The binder covers a mostly helical surface on a dinitrogenase iron-molybdenum cofactor biosynthesis protein from Bacteroidales. Small and nonpolar side chains lie in the middle of this patch, with charged ones around its rim.

Target sequence: MKVAITSSGKELTSLPDKRFGRCNYFVIYDTENDSVEVVDNPNRDHNEGAGPAAVQLIASKGAGKIITGHLGDKAATVAKRLGMEMTPLDDNQRSVEEVIQMIRQNN

Starting design, a 91-residue minibinder: HHNEEEAEELAEILELFLHELEEGKFDLEDLEIAMETLLILFEEYGEPEEEREELKKIMERFKNAKNDEEKKEVKEDFIKFLKRVRDKLRQ

Folding the sequences together gives this model.
Amino acid sequence: MKVAITSSGKELTSLPDKRFGRCNYFVIYDTENDSVEVVDNPNRDHNEGAGPAAVQLIASKGAGKIITGHLGDKAATVAKRLGMEMTPLDDNQRSVEEVIQMIRQNN
Amino acid sequence: HHNEEEAEELAEILELFLHELEEGKFDLEDLEIAMETLLILFEEYGEPEEEREELKKIMERFKNAKNDEEKKEVKEDFIKFLKRVRDKLRQ
């Protein structure tokens, strides 16, 4: 399964981004082959519609799960109806690579 | 006034999708997900039944397209449809 993690930077040592629709990057982690894809978020500069557009973007990458901070109502509805799981960010301020390590350990 | 705010929100979403479509950044498989996403949003924003049904017909044509050329023709009609809906929302 592919998991989308919102990231503040391109590096896996970056902290996750608290924003969903206007996050800087999406990190797509594939739990089946332990691979990572870093995706620029083209919507980061848009005031409206960024959330639902971001759901469409990560769904097109094959993500079945989202790990993020705030997720607006319309974006959450779209994600749910597309069959995606949504998990809030951990309060521990773990880096993206640490989040990935936690996913890896729980698989 | 509530409807005006929601209409502008949806229009902005359509603008984002139109930008991506016209820049050629969607492959044909991405287009199916985009159509599904927009149908969900049309329902959430309470778009009229006739527009939702038109989108469903476009989605059906895409599903039934026999080759990439037919899919590209549906893409062009989808773009025209989205532009019409966007313009109506901003009137």
């Amino acid at each position: 399964m592919k998991v989308a993690i919102t990231s503040s930077g391109k590096e896996l040592t970056s902290l996750p981004d608290k924003r969903f629709g206007r996050c800087n990057y999406f990190v797509i982690y594939d739990t089946e082959n332990d691979s990572v894809e870093v995706v620029d978020n083209p919507n980061r500069d848009h005031n409206e519609g960024a959330g639902p557009a971001a759901v469409q973007l990560i769904a097109s990458k094959g993500a079945g799960k989202i790990i993020t901070g705030h997720l607006g109502d319309k974006a959450a509805t779209v994600a749910k109806r597309l069959g995606m799981e949504m998990t809030p960010l951990d309060d521990n301020q773990r880096s993206v690579e640490e989040v990935i390590q936690m996913i890896r350990q729980n698989n | 006034h509530h409807n005006e705010e929601e209409a502008e929100e949806l229009a902005e979403i359509l603008e984002l999708f139109l930008h991506e479509l016209e820049e050629g950044k969607f492959d044909l498989e991405d287009l199916e997900i985009a159509m599904e996403t927009l149908l969900i949003l049309f329902e959430e924003y309470g778009e009229p039944e006739e527009e939702r049904e038109e989108l469903k017909k476009i989605m059906e044509r895409f599903k039934n397209a026999k080759n990439d050329e037919e899919k590209k023709e549906v893409k062009e009609d989808f773009i025209k449809f989205l532009k019409r809906v966007r313009d109506k929302l901003r009137q």

All structures and binding effects here are predictions, not experimental findings. Each design is compared with the parent, the best design so far. Residues are the binder's unless marked as the target's.

## Design 1

In helix 1, E9 sits near the like-charged target E48; in helix 2, E44 rests against target K74 and T77. Does E9D+E44A strengthen the binder's hold?

No, predicted binding is far weaker, and no reliable complex emerges. Alanine may leave the target's lysine without an acidic neighbor, though either replacement could be responsible.

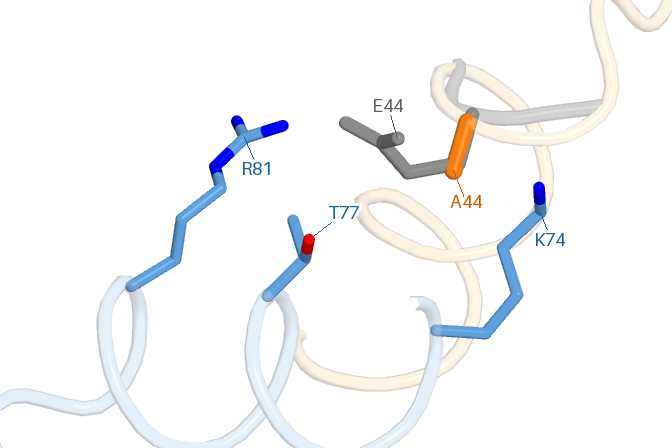
E44A, laid onto the parent's pose, near target K74, T77 and R81, with the old side chain gray, the new one orange and target residues blue. Here and below, any dashes link polar atoms that lie close in one sampled model; the description keeps to bonds found in a majority of the models.

## Design 2

L16, in helix 1, lies against target H46 and G49, and E44 against target K74 and T77. Is binding gained or reduced with L16F+E44P?

Predicted binding is sharply reduced. The binder cannot be placed with confidence. Phenylalanine may crowd the target loop, and proline may distort helix 2.

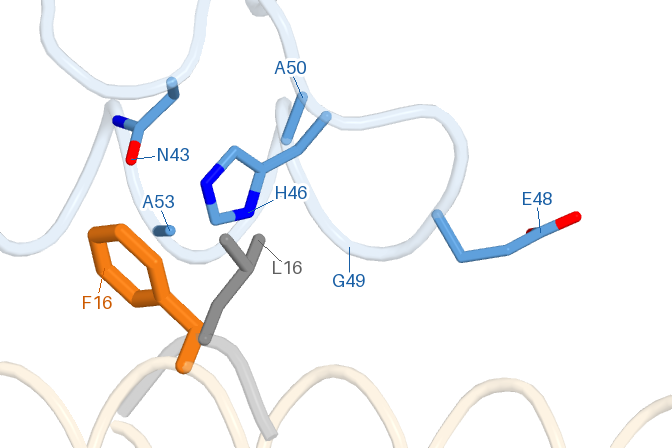
L16F near target H46, G49 and A53.

## Design 3

E9 neighbors target E48, and E20 grazes target P42. In helix 2, T37 touches target Q56, and L41 meets target P52 and V78. Would E9Q+E20Q+T37G+L41E favor binding?

It would strongly disfavor predicted binding, leaving the pose uncertain. Plausibly, glycine loosens the helix while glutamate puts charge against a nonpolar surface.

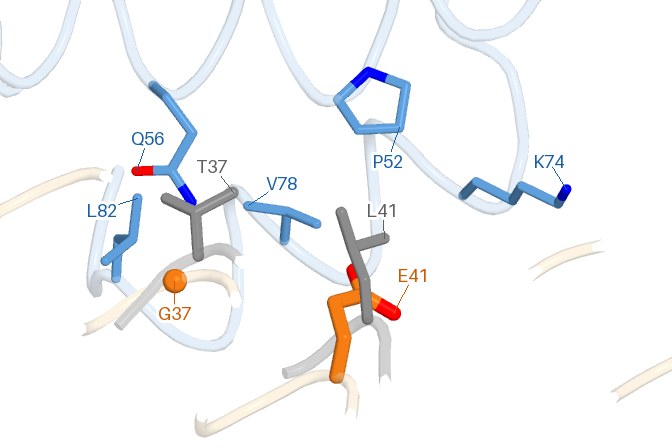
L41E and T37G near target P52, Q56 and V78.

## Design 4

The loop residue F26 leans on target Q56, while I40 in helix 2 nestles among target V78, R81 and L82. Does F26S+I40Y disrupt association?

Yes, severely in the prediction, which finds no dependable arrangement. Serine gives up a broad packing surface, and tyrosine may be too large for the isoleucine's place.

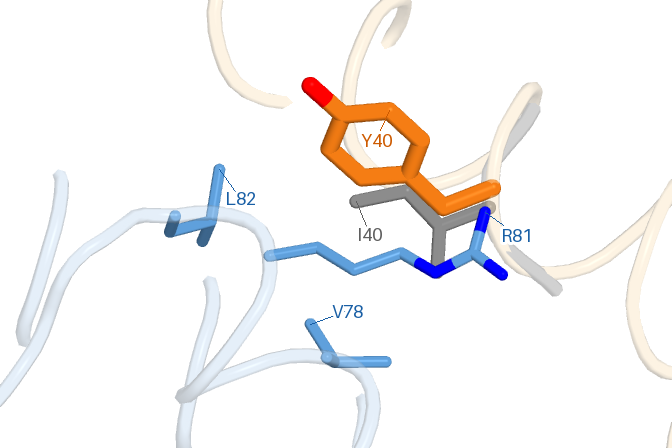
I40Y near target V78, R81 and L82.

## Design 5

I13, in helix 1, covers target G49, and E44 touches target K74 and T77. Does I13H+E44Y tighten the hold?

No, computed binding is much weaker. H13 hydrogen-bonds to the backbone of target G49 and reaches target P52, while Y44 keeps the same neighbors. The new bond may not repay burying a polar ring or losing an acid.

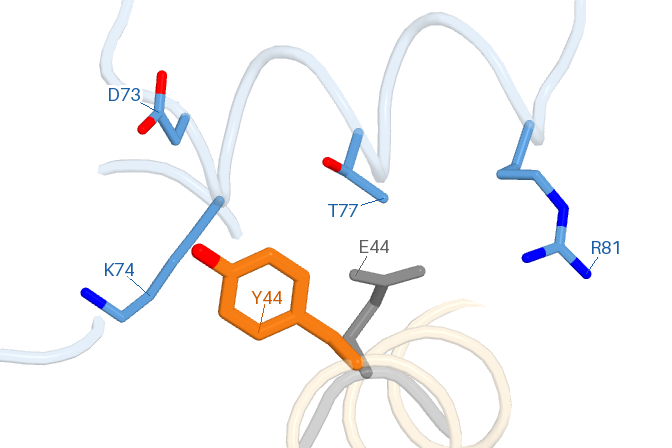
E44Y near target K74 and T77.

## Design 6

E12, in helix 1, lies against target E48, and E44 against target K74 and T77. Is binding gained or reduced with E12N+E44W?

Reduced, the prediction says. N12 hydrogen-bonds to target E48 and W44 adds target D73, but F17 loses target Q56. Extra contact at the rim may not make up for the lost charge at 44.

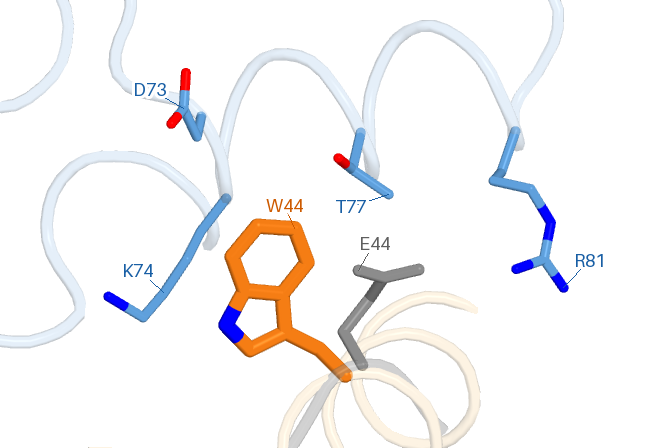
E44W near target D73, K74 and T77.

## Design 7

T37 meets target Q56, and E44 meets target K74 and T77. Is it true that T37Q+E44K would favor binding?

No, predicted binding suffers greatly, with no trustworthy pose. Lysine would face repulsion from target K74 and R81, and glutamine may be too long and polar for position 37.

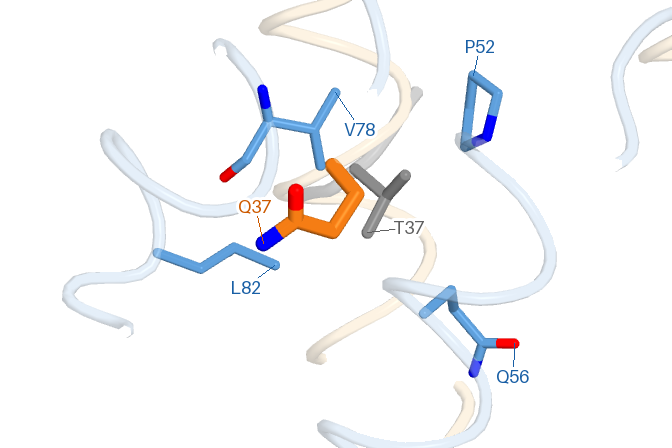
T37Q, laid onto the parent's pose, near target Q56 and V78.

## Design 8

E6, in helix 1, only brushes target K74, whereas I40 contacts target V78, R81 and L82. Does E6D+I40V disrupt association?

Yes, modelled association weakens. D6 has no lasting contact, V40 misses target L82, and L16 loses target G49. Valine, one carbon smaller, probably underfills this nonpolar spot.

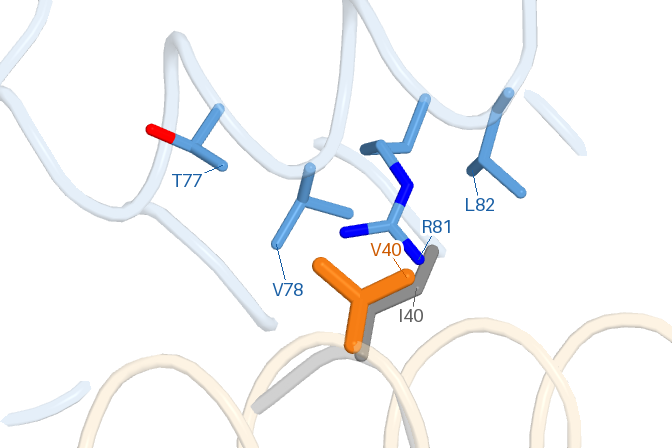
I40V near target V78, R81 and L82.

## Design 9

L16 rests on target H46 and G49, while K83, in helix 4, makes no regular target contact. Does L16I+K83H strengthen the hold?

Yes, predicted binding strengthens, and this design becomes the parent. I16 also reaches target A53, and I13 gains target P52. H83 stays off the interface, so the likelier explanation is that isoleucine's branching near the backbone seats helix 1 more snugly.

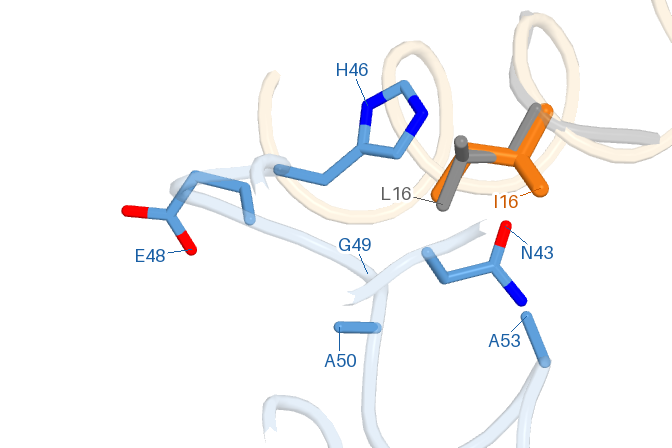
L16I near target H46, G49 and A53.

## Design 10

In helix 2, E29 has no consistent target contact, and T37 now touches target Q56 and V78. Is binding gained or reduced with E29N+T37V?

Gained, as computed, and both replacements carry forward. N29 skims target S60, and V37 keeps the threonine's partners. Swapping a hydroxyl for a methyl preserves shape and probably suits the nonpolar target V78, though N29 may contribute.

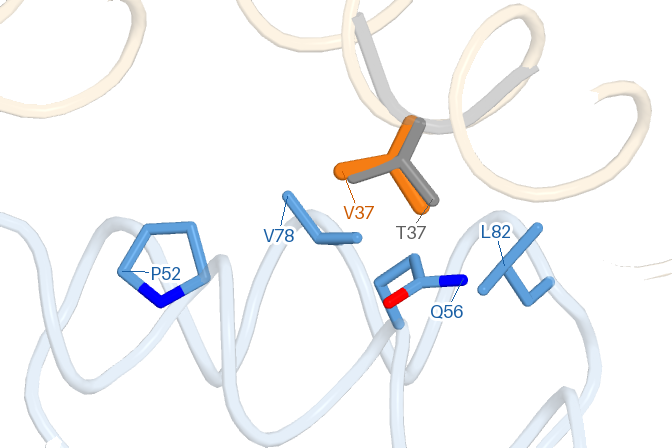
T37V near target Q56 and V78.

## Design 11

E43 and E44, in helix 2, both form salt bridges with target R81 in this parent, and E44 also touches target T77. Would E43Q+E44Y favor binding?

It would heavily disfavor predicted binding. Q43 loses steady contact, and Y44 lies against target K74 and T77. Although E9 pairs with target K74, removing both acids from the arginine is probably costly.

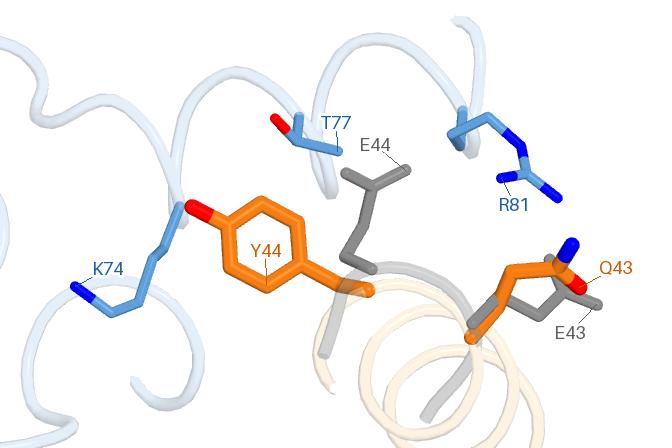
E44Y and E43Q near target K74, T77 and R81.

## Design 12

E9 sits near the like-charged target E48, and I40 touches target V78, R81 and L82. Does E9K+I40V disrupt association?

Yes, predicted association declines. K9 settles against target E48, but V40 again falls short of target L82, and E44 loses its salt bridge. The repeat suggests that position 40 needs isoleucine's reach.

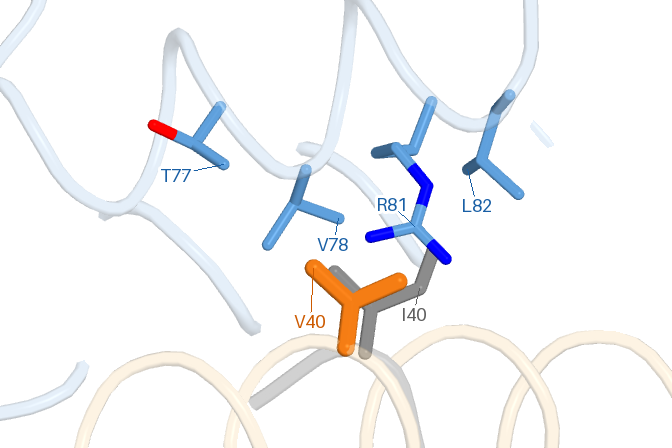
I40V near target V78, R81 and L82.

## Design 13

E9 neighbors target E48, while A34, in helix 2, sits against target Q56. Does E9H+A34L improve the grip?

No, binding is expected to be far weaker. H9 hydrogen-bonds to target E48, but L34 only grazes target Q56, and I33 loses that contact. Leucine may be too bulky for such a close approach.

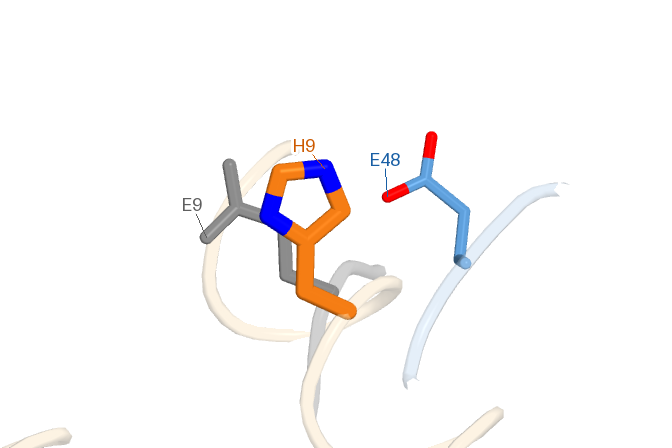
E9H near target E48.

## Design 14

I16 contacts target H46 and G49, and F26 target Q56. In helix 2, I33 spans target Q56, A59 and S60, and E44 meets target T77 and R81. Is binding gained or reduced with I16P+F26M+I33R+E44D?

Greatly reduced in the prediction. The binder shifts: P16 keeps only target H46, M26 disengages, R33 moves to target G62, and D44 touches target R81 without a salt bridge. A proline within helix 1 and lost nonpolar packing are both plausible causes.

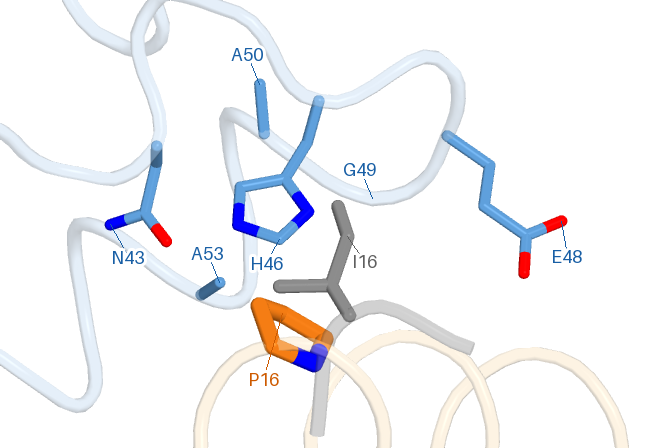
I16P near target H46 and G49.

## Design 15

In helix 1, E12 touches target E48, I16 covers target H46 and G49, and E20 hydrogen-bonds to target N43. Y45, in helix 2, rests on target K74. Is it true that E12D+I16V+E20N+Y45F would favor binding?

Yes, predicted binding improves, making this the parent. All four positions keep their partners, and V16 adds target A53. F17 gains target P52, H19 gains target H46, and E9 no longer crowds target E48. Shorter side chains may let helix 1 settle closer, but no single replacement can be credited.

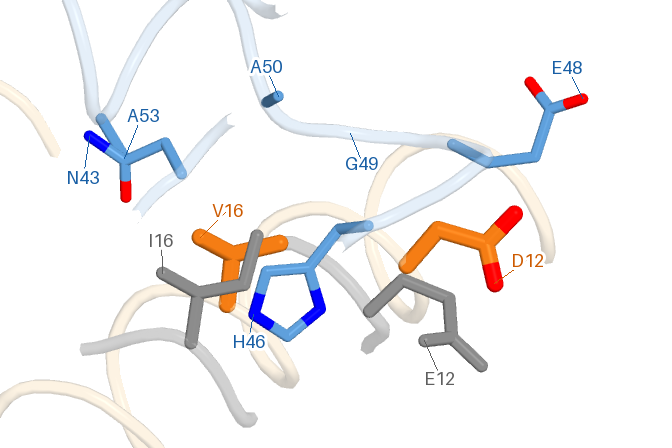
I16V and E12D near target H46, E48, G49 and A53.

## Design 16

H1, at the chain's tip, makes no stable target contact, and E44 now touches only target T77. Does H1S+E44D disrupt association?

No, predicted association is about the same, so the parent stays. S1 remains off the interface, while D44 keeps target T77 and forms a salt bridge with target K74. A shorter side chain seems tolerable here if it stays acidic.

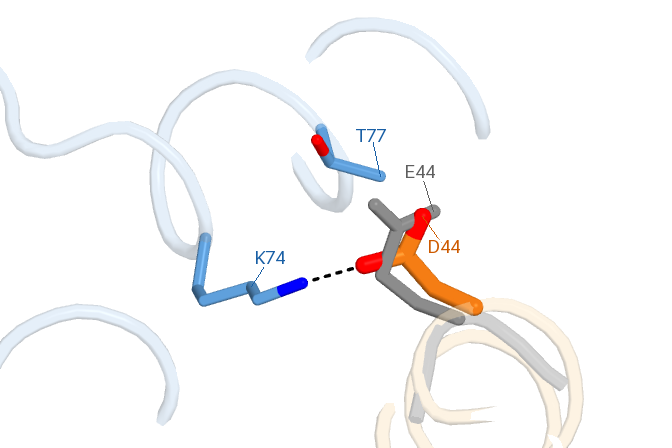
E44D near target K74 and T77.

## Design 17

F17, in helix 1, covers target P52, A53 and Q56, and H19 touches target H46. The loop residue K25 has no steady partner, and I40 meets target V78, R81 and L82. Does F17W+H19T+K25V+I40W strengthen the hold?

No, modelled binding is much weaker. W17 and T19 keep their partners and V25 finds target P42, but W40 loses target V78, and I33 loses target A59 and S60. The larger rings may pry helix 2 away.

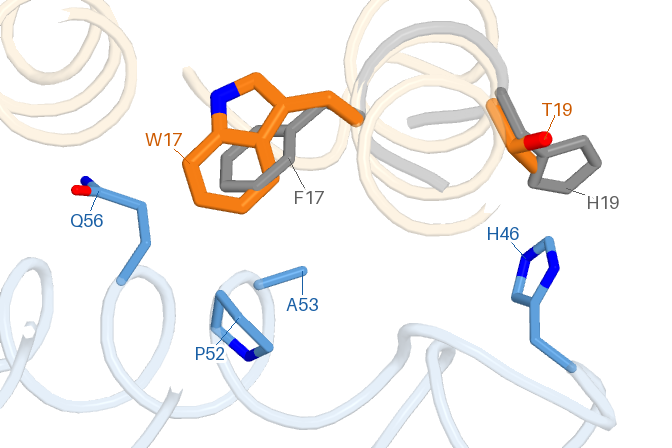
F17W and H19T near target H46, P52, A53 and Q56.

## Design 18

V16 touches target H46, G49 and A53. Along helix 2, D30 meets target S60, E44 target T77, and F45 target K74. Is binding gained or reduced with V16D+D30Q+E44S+F45W?

Predicted binding is steeply reduced. D16 hydrogen-bonds to target H46 but abandons target G49 and A53, and S44 makes only glancing contacts. Q30 adds a backbone hydrogen bond with target Q56, and W45 reaches target T77. These gains probably cannot offset a charge in the nonpolar site at 16 and a lost acid at 44.

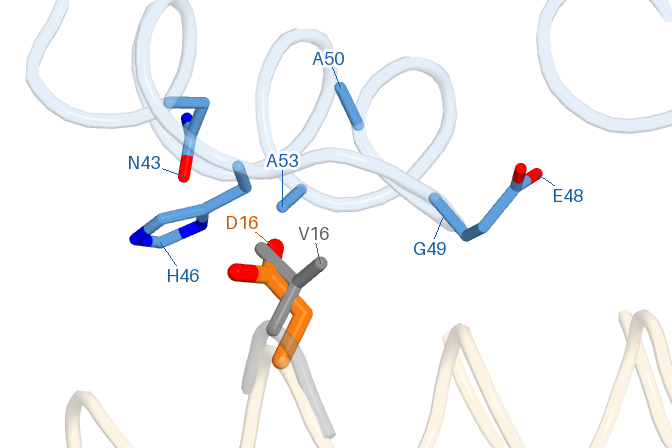
V16D near target H46, G49 and A53.

## Design 19

I40 sits among target V78, R81 and L82, and E44 rests on target T77. Would I40W+E44S favor binding?

It would strongly disfavor predicted binding. S44 hydrogen-bonds to target K74, but W40 again loses target V78. Tryptophan seems a poor fit here, and the missing acid may add to the cost.

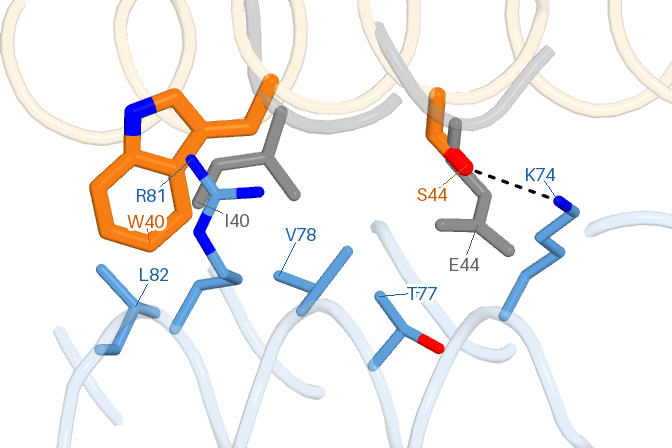
I40W and E44S near target K74, V78, R81 and L82.

## What the target wants

The best overall is design 15, which carries E12D+L16V+E20N+E29N+T37V+Y45F+K83H relative to the start. Its predicted binding is far better than the starting design's, and its interface is modelled with confidence.

Final sequence: HHNEEEAEELADILEVFLHNLEEGKFDLNDLEIAMEVLLILFEEFGEPEEEREELKKIMERFKNAKNDEEKKEVKEDFIKFLHRVRDKLRQ

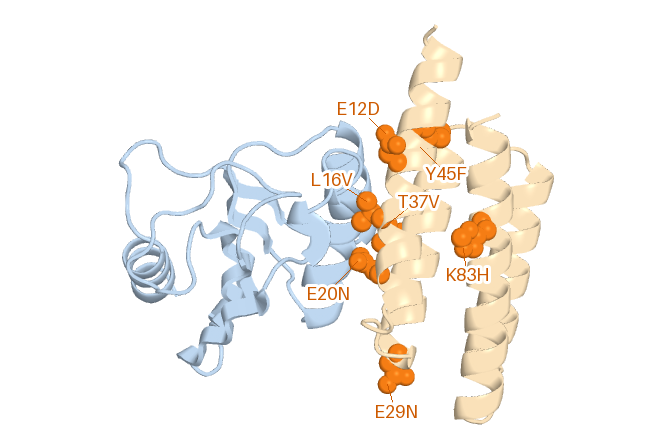
The final complex, with the target pale blue, the binder pale orange and side chains that differ from the start as orange spheres.

The predictions favor a closely fitted nonpolar center. In helix 1, I13, a compact branched residue at 16, and F17 cover target G49, P52 and A53. F26, I33 and the small A34 surround target Q56. V37, I40 and L41 meet target V78, with isoleucine at 40 also reaching target L82.

At the rim, they favor acids at 43 and 44 facing the target's basic R81 and K74, with glutamate or aspartate serving at 44. E9 pairs with target K74, F45 lies against it, and N20 hydrogen-bonds to target N43.

They argue against helix prolines, charge in the center, valine or aromatic rings at 40, and removing the acid at 44, even when a new hydrogen bond appears. Because replacements always came in groups, these preferences remain inferences.